Nanobody design review: a CARD domain-containing protein

The target was a CARD domain-containing protein from Percomorphaceae.

Target sequence, possibly one domain of the protein: ELKSKGKENKQKDKNIHFVECHRAALINRVSETGAILDKLREKDLISDENYDNVRGFKTTRNQMREILKIVTTKKGKDALYEILKGMKSLRPLMSELQGSQ

Starting nanobody, numbered sequentially along the chain: EVQLVESGGGLVQPGGSLRLSCAASGSTRNVIHAAWYRQAPGKGRELVAGITNTGGTYYADSVKGRFTISRDNAKNTLYLQMNSLRPEDTAVYYCAFLQPGPDEKWVTIYWGQGTLVTVSS

Structure prediction before any mutation:
Amino acid sequence: ELKSKGKENKQKDKNIHFVECHRAALINRVSETGAILDKLREKDLISDENYDNVRGFKTTRNQMREILKIVTTKKGKDALYEILKGMKSLRPLMSELQGSQ
Amino acid sequence: EVQLVESGGGLVQPGGSLRLSCAASGSTRNVIHAAWYRQAPGKGRELVAGITNTGGTYYADSVKGRFTISRDNAKNTLYLQMNSLRPEDTAVYYCAFLQPGPDEKWVTIYWGQGTLVTVSS
């Protein structure tokens, strides 16, 4: 199956999660990292230790980098996407990155 | 489906310049971002530069001020002008076109075959 359908399987393997694909844009253009961290902790997706460590970084760029290092599971990435989608101030950015849209 | 062919790689001395091109064909109407990635030996593939449908550009910190991404929509071609090249820029450079994935949490990315850039004295 894998060998005989290599091109079709490689096409499906070209899918990448939104937050990974747009890592650089999130780092450079999202300043609402405190609110994101609060919501991640409320969902038990980061530990209190990780929350405190990320809060300790001086810039939102570095905070977002650390959030992305911590949020590695599909469940975590899905939750991060939903948090970003639900933030009104990020609507223009999310629309641009989704291609609207 | 999108097909991508890169060109312009080669051997260059530190401080030199190269211009990479990526010719795209196929169903490019749905492409929302175009980008250059690179992969150094033993490393993961990393974003170098990207350009949105509206012309907005973004760059990795390591290349800001030295590299310029541009897109010619009439020729369906993506470019990367690389100036002030350093040995650490040595990598295989890949053109990528990004389309919406199967749902909103995913992105479909099409890759070229890659073009090698070697910066060495």
């Amino acid at each position: 199956e894998l060998k005989s359908k290599g091109k079709e399987n490689k096409q499906k393997d070209k899918n990448i999660h939104f937050v990974e694909c747009h890592r650089a844009a999130l780092i450079n253009r999202v300043s609402e990292t405190g609110a994101i961290l609060d919501k991640l902790r409320e969902k038990d997706l980061i530990s209190d230790e990780n929350y405190d460590n990320v809060r300790g970084f001086k810039t939102t760029r570095n905070q977002m980098r650390e959030i992305l290092k911590i949020v590695t599971t599909k469940k975590g990435k899905d939750a991060l996407y939903e948090i970003l989608k639900g933030m009104k101030s990020l609507r223009p950015l999310m629309s641009e990155l989704q291609g609207s849209q | 489906e999108v097909q991508l062919v890169e060109s312009g790689g080669g051997l260059v001395q530190p401080g030199g310049s190269l211009r990479l091109s990526c010719a795209a064909s196929g169903s490019t109407r749905n492409v929302i971002h175009a980008a250059w990635y690179r992969q150094a030996p033993g490393k993961g593939r990393e974003l170098v530069a990207g350009i949105t449908n509206t012309g907005g550009t973004y760059y990795a910190d390591s290349v800001k001020g030295r590299f310029t991404i541009s897109r010619d929509n009439a020729k369906n071609t993506l470019y990367l002008q690389m100036n002030s090249l350093r040995p650490e820029d040595t990598a295989v450079y890949y053109c990528a076109f990004l389309q919406p994935g199967p749902d909103e949490k995913w992105v479909t990315i099409y890759w070229g075959q890659g073009t090698l850039v070697t910066v060495s004295s």

All structures and binding changes here were predicted by computer, not measured in the lab.

Round 1 made V107→G in the binder's CDR3, where the valine lay against target F18 and C21 and shared a main-chain hydrogen bond with target I16. The mutation greatly weakened predicted binding, and the starting design remained the incumbent. The variant could not be placed reliably on the target. Glycine probably removed hydrophobic packing and loosened the backbone that paired with the target.

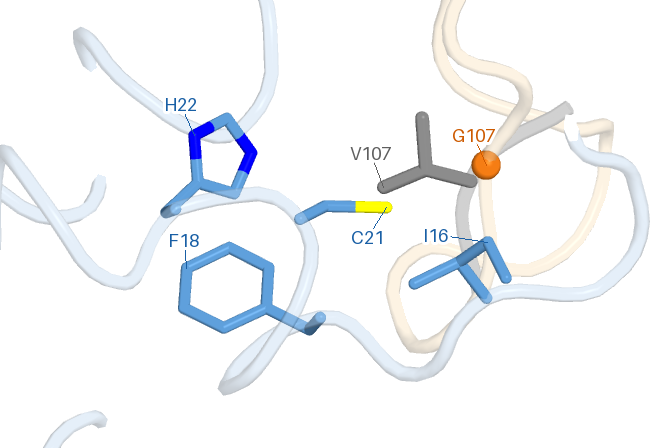
Binder V107→G near target I16, F18, C21 and H22, with the old side chain gray, the new residue orange and the target blue. Each close-up shows one of several predicted models, with close polar atoms joined by dashes; the text counts only contacts that most of the models share.

Round 2 tried E104→P in CDR3. The glutamate had a hydrogen bond to target Y81 and a salt bridge to K85, but sat near the target's like-charged E82. Predicted binding went down, and the incumbent stayed. Proline only grazed the target, and packing was lost between binder K105 and target E82 and between binder V107 and target F18. These losses, with the polar bonds, likely outweighed any relief from repulsion.

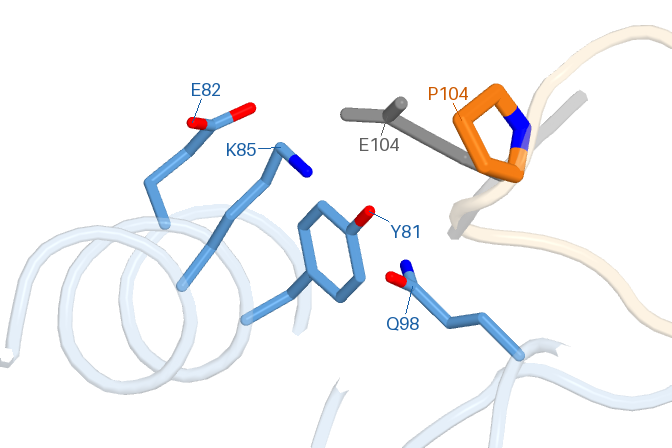
Binder E104→P beside target Y81, E82, K85 and Q98.

Round 3 combined T52→Y/G56→S/E104→P. In CDR2, T52 had only brushed target E96 and G56 had no lasting contact, while CDR3's E104 engaged target Y81 and K85. For predicted binding, the combination was beneficial, and it became the incumbent. Y52 packed against target H22 and L97 and hydrogen-bonded to H22. S56 and the unchanged binder T54 hydrogen-bonded to target E96, and P104 rested on target Y81, although binder K105 lost its salt bridge to target E82. Since proline alone had hurt, the CDR2 pair probably supplied the gain, but this round did not separate them.

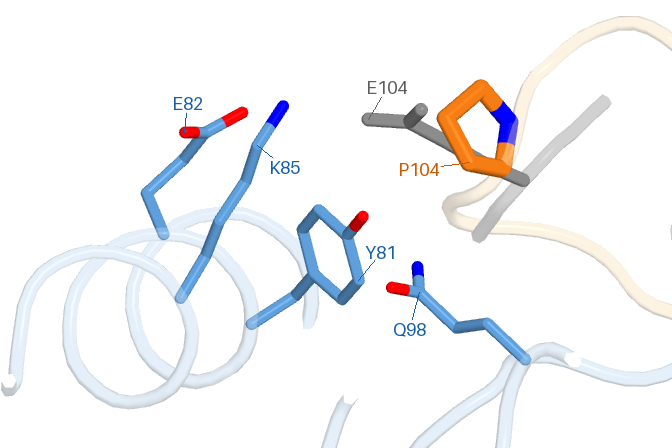
Binder E104→P with target Y81, E82, K85 and Q98.

Round 4 made Y52→E, replacing the CDR2 tyrosine that contacted target H22 and L97. Introducing it sharply lowered predicted affinity, and it was dropped. Glutamate found no stable partner, and binder T54 lost its hold on target E96. A charged side chain was presumably a poor substitute for a ring against leucine, particularly with the acidic E96 nearby.

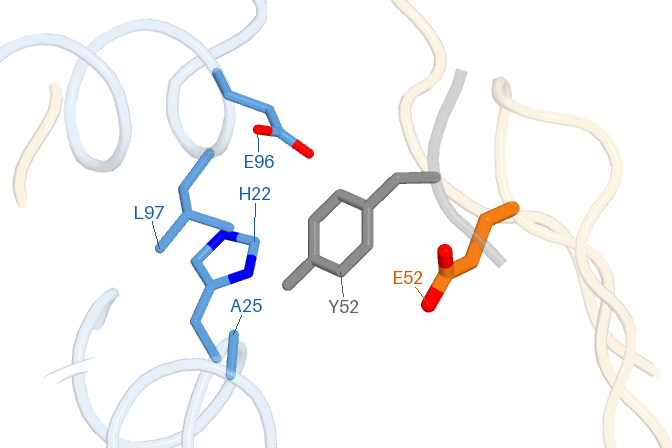
Binder Y52→E among target H22, A25, E96 and L97.

Round 5 tested H33→F in CDR1, where the histidine touched target C21 and H22. The mutation improved modelled binding and was carried forward. Phenylalanine made no persistent contact with the target, so the contacts did not explain the gain. Better support for the binder's own loops was one possibility.

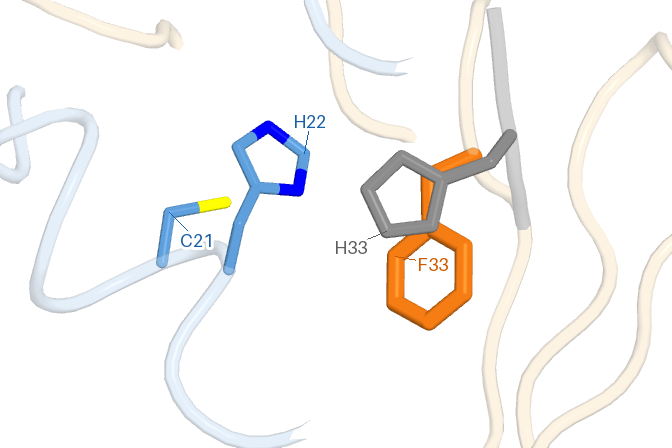
Binder H33→F near target C21 and H22.

Round 6 made S56→E at the CDR2 serine that hydrogen-bonded to target E96. Computed binding went down, and serine stayed. The glutamate formed a salt bridge with target R29 but brought its negative charge close to E96, while binder I32 lost contact with target Q98. Trading a hydrogen bond for repulsion apparently cost more than the salt bridge returned.

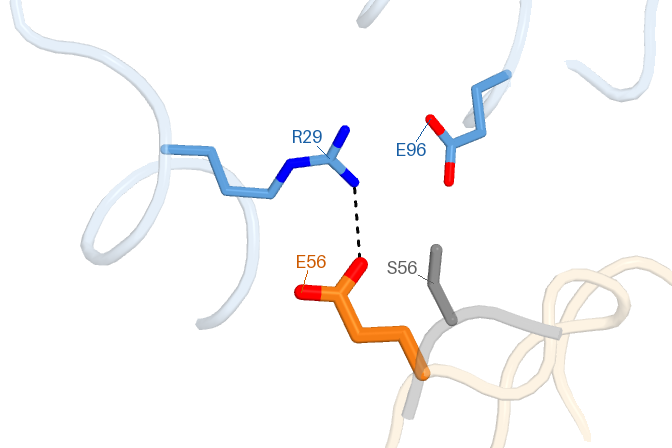
Binder S56→E with target R29 and E96.

Round 7 tried K105→D in CDR3. The lysine lay along target D78 and Y81, with its backbone bonded to that of target F18. For predicted binding, the mutation was strongly detrimental, and it was rejected. Aspartate kept the F18 bond and the Y81 contact and added a backbone hydrogen bond with target H17. It also put a carboxylate beside target D78, making charge repulsion the likely cause.

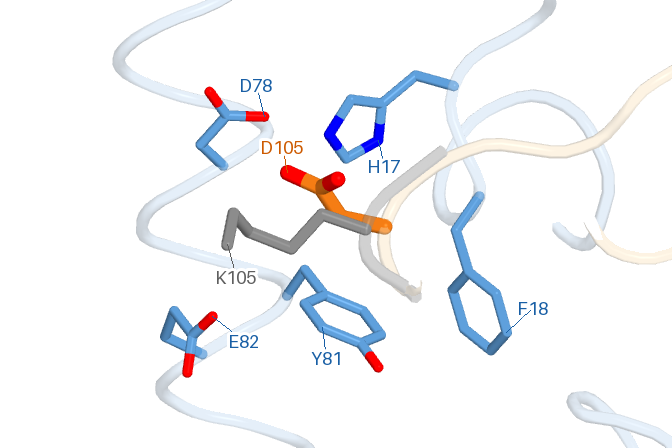
Binder K105→D beside target H17, F18, D78, Y81 and E82.

Round 8 made Y52→R, again exchanging the ring that sat on target H22 and L97. Introducing arginine greatly lowered expected affinity, so the incumbent stood. It merely skimmed target H22, E96 and L97, and binder T54 no longer bonded to E96. No salt bridge formed despite the opposite charges, and the flexible chain seemed unable to reproduce the ring's packing.

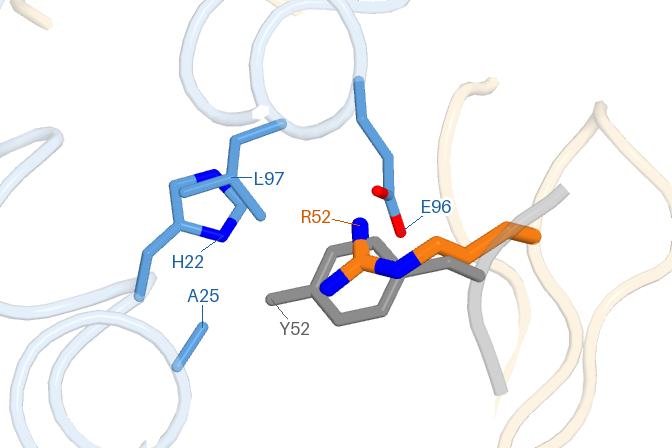
Binder Y52→R among target H22, A25, E96 and L97.

Round 9 combined T54→F/P100→I/Y110→D. T54 in CDR2 had hydrogen-bonded to target E96, while in CDR3, P100 grazed target Q98 and Y110 touched target D13. Together they greatly weakened predicted binding, and none was kept. F54 reached target G99 and Q101, I100 packed against Q98, and both D110 and binder E1 formed salt bridges with target K14. Losing the E96 bond may have outweighed these new contacts, but no single mutation could be blamed.

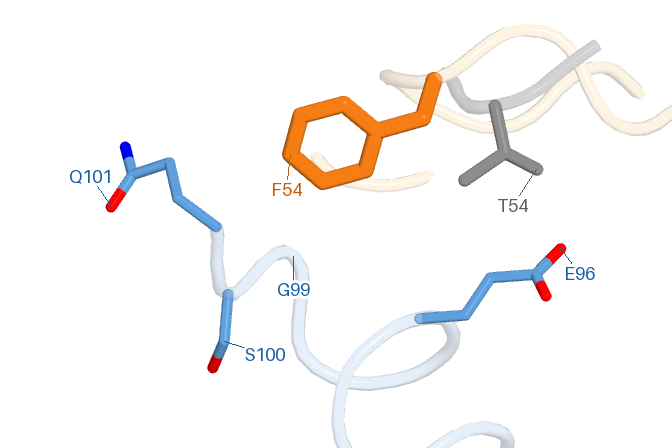
Binder T54→F near target E96, G99, S100 and Q101.

Round 10 tested Y52→H at the tyrosine that bonded to target H22 and packed against L97. Predicted binding went down steeply, and tyrosine was retained. Histidine made only a glancing contact with L97, and binder S56 lost its hydrogen bond to target E96. The smaller ring probably lacked the reach to engage H22 and L97 together.

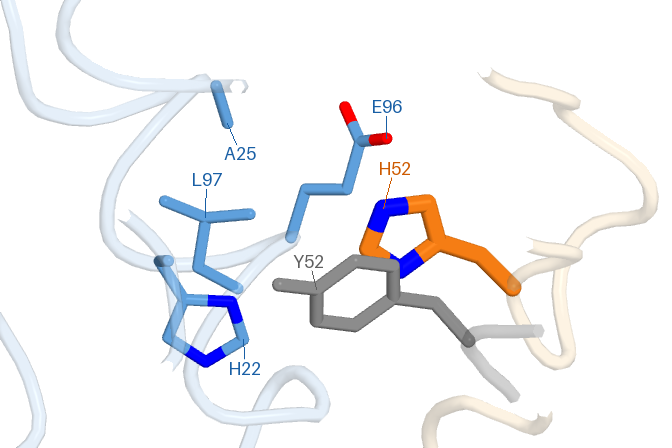
Binder Y52→H among target H22, A25, E96 and L97.

Round 11 made K105→F, replacing the CDR3 lysine that rested on target D78 and Y81. For modelled binding, this was detrimental, and the incumbent held. Phenylalanine preserved the main-chain bond to target F18 and packed more widely, against target H17, D78, Y81 and E82. The loss was smaller than with aspartate, suggesting that this acidic patch preferred a positive side chain to a neutral one, and a neutral one to a negative one.

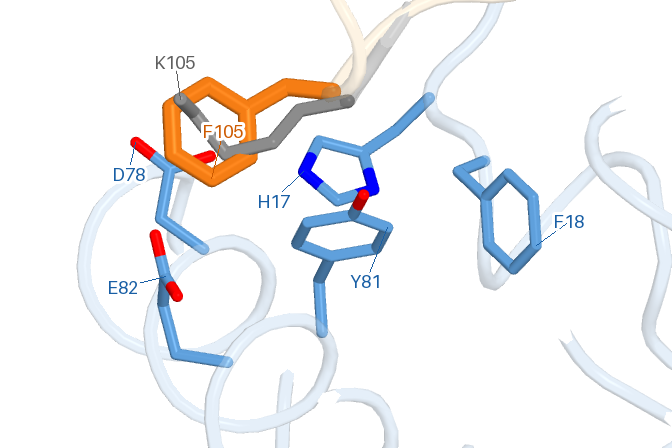
Binder K105→F beside target H17, F18, D78, Y81 and E82.

Round 12 tried S56→N at the CDR2 hydrogen bond to target E96. Introducing asparagine kept predicted affinity about the same, and the incumbent retained serine. The new residue also bonded to E96, so either small, uncharged donor appeared to serve.

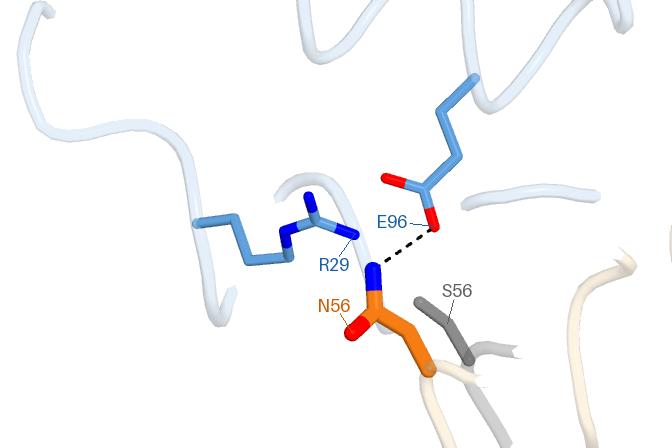
Binder S56→N with target R29 and E96.

Round 13 made I32→T in CDR1, where isoleucine leaned on target Q98. The mutation had essentially no effect on predicted binding and was not adopted. Threonine touched target G99 instead, suggesting that this contact near the end of a target helix did not require a strongly hydrophobic residue.

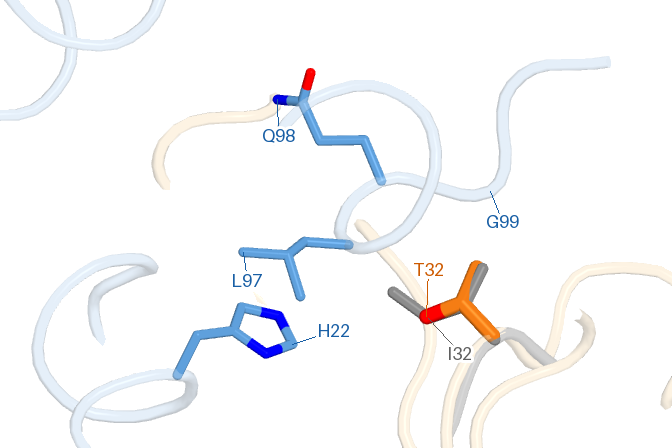
Binder I32→T near target H22, L97, Q98 and G99.

Round 14 combined P100→Q/T108→G/I109→W in CDR3. P100 had brushed target Q98, and T108 had touched target D13 and hydrogen-bonded to N15. I109 had packed against target I16 and paired its backbone with target K14. Computed binding went down sharply, and the set was discarded. No dependable bound arrangement emerged. A flexible glycine or a bulky tryptophan could have disrupted the backbone pairing, though none of the mutations was tested alone.

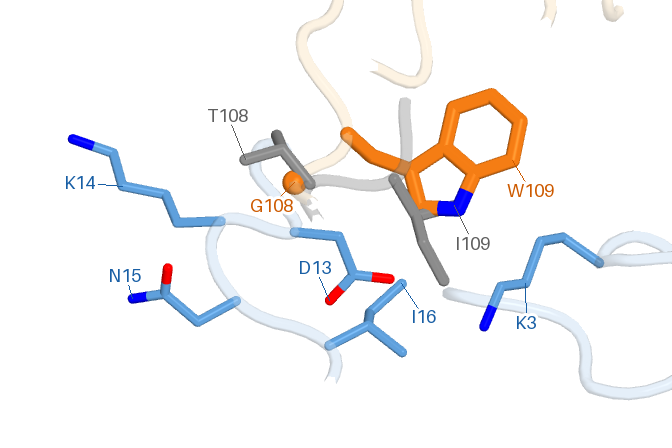
Binder T108→G/I109→W with target K3, D13, K14, N15 and I16.

Round 15 made Y52→G, removing the CDR2 side chain that met target H22 and L97. For predicted binding, this was highly detrimental, and the incumbent was unchanged. Glycine held no steady contact, and the nanobody shifted, bringing its Y58 against target A25. The tyrosine therefore seemed to help set the binder's orientation.

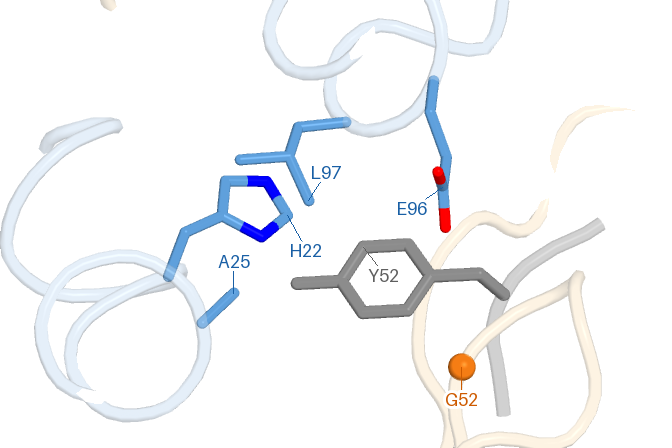
Binder Y52→G among target H22, A25, E96 and L97.

Round 16 tested I32→L at the CDR1 contact with target Q98. Introducing leucine lowered modelled affinity, and isoleucine stayed. Leucine touched both Q98 and G99 of the target, so lost contact was no explanation. Because threonine had been tolerated, the position may have preferred a side chain branched at the beta carbon.

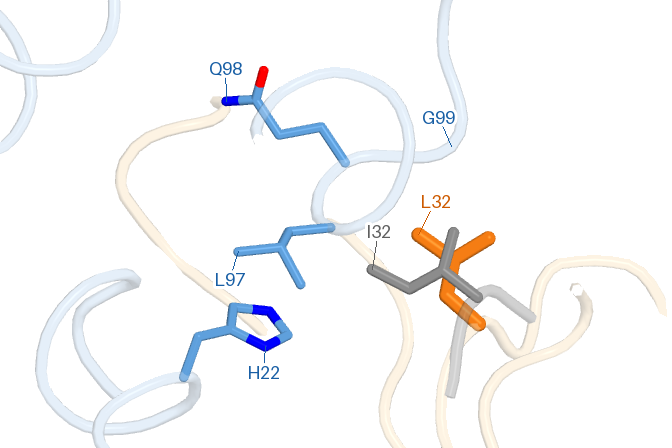
Binder I32→L near target H22, L97, Q98 and G99.

Round 17 tried Y52→W, placing a larger aromatic where tyrosine engaged target H22 and L97. The mutation severely weakened predicted binding and was set aside. Tryptophan lay against target A25 and L97 but lost both the packing and the hydrogen bond with H22, and binder P104 came away from target Y81. Tyrosine's particular shape and hydroxyl apparently mattered more than aromatic bulk.

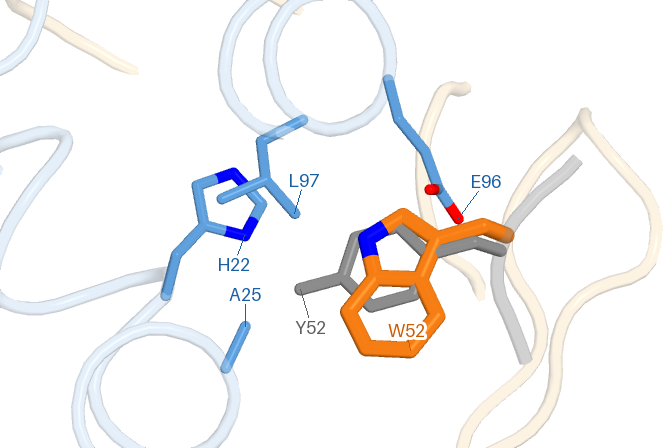
Binder Y52→W among target H22, A25, E96 and L97.

Round 18 made W106→Y in CDR3, where tryptophan contacted target N15, I16, H17 and K74. Predicted binding went up, and the variant became the incumbent. Tyrosine still packed against N15 and H17 and now hydrogen-bonded to target K74 and D78, its hydroxyl probably suiting those charged neighbours. Binder V107 gained a main-chain bond to target N15, and binder E1 a salt bridge to target K12. Binder T108 lost its bond to N15, and the packing of binder P104 on target Y81 and V107 on target I16 also lapsed.

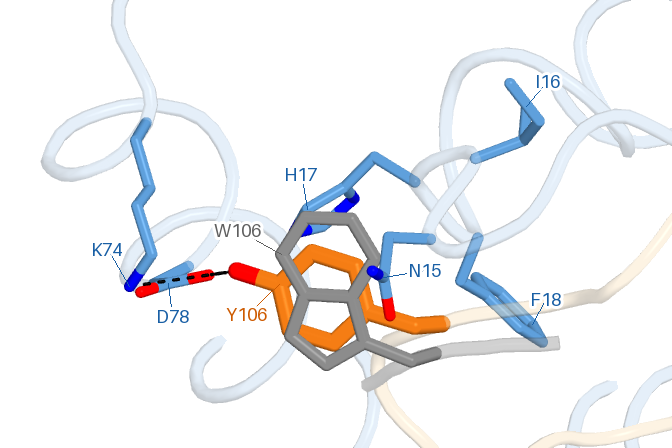
Binder W106→Y with target N15, I16, H17, F18, K74 and D78.

The best design overall carried H33→F/T52→Y/G56→S/E104→P/W106→Y. It was predicted to bind far better than the starting nanobody, with a confidently modelled interface.

Final sequence: EVQLVESGGGLVQPGGSLRLSCAASGSTRNVIFAAWYRQAPGKGRELVAGIYNTGSTYYADSVKGRFTISRDNAKNTLYLQMNSLRPEDTAVYYCAFLQPGPDPKYVTIYWGQGTLVTVSS

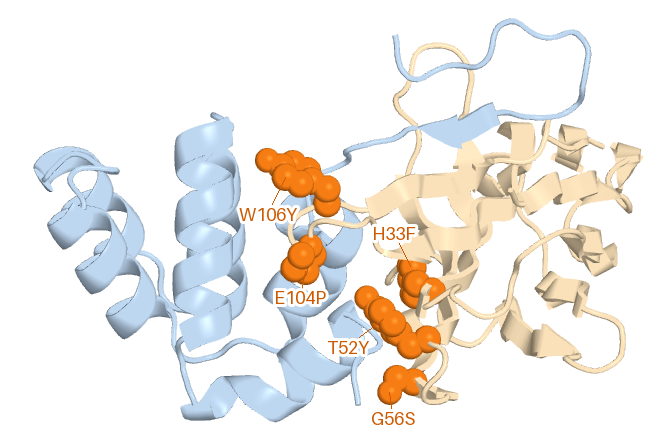
The whole final complex, with the target pale blue, the binder pale orange and side chains that differ from the start as orange spheres.

The predictions favored a binder that held this target with both CDR3 and CDR2. Binder K105, V107, I109 and framework W111 paired their backbones with the target stretch from Q11 to F18. Along this segment, the preferred side chains were lysine at 105 beside target D78, tyrosine at 106 bonding to target K74 and D78, and valine at 107 against target C21. In CDR2, binder position 52 called for tyrosine against target H22 and L97, and every replacement for that tyrosine fared far worse. Target E96 was best met by small, neutral hydrogen-bond donors, with threonine at binder 54 and serine or asparagine at 56. In CDR1, the predictions favored isoleucine or threonine at 32 and, for unclear reasons, phenylalanine at 33.

The predictions argued against acidic binder residues beside target D78 or E96, glycine at binder 52 or 107, and leucine at 32. Binder P104 was carried along without ever showing a benefit of its own, and was unfavorable alone. Extra packing or a new salt bridge did not raise predicted affinity when it came at the cost of a hydrogen bond to target E96 or the positive charge beside target D78.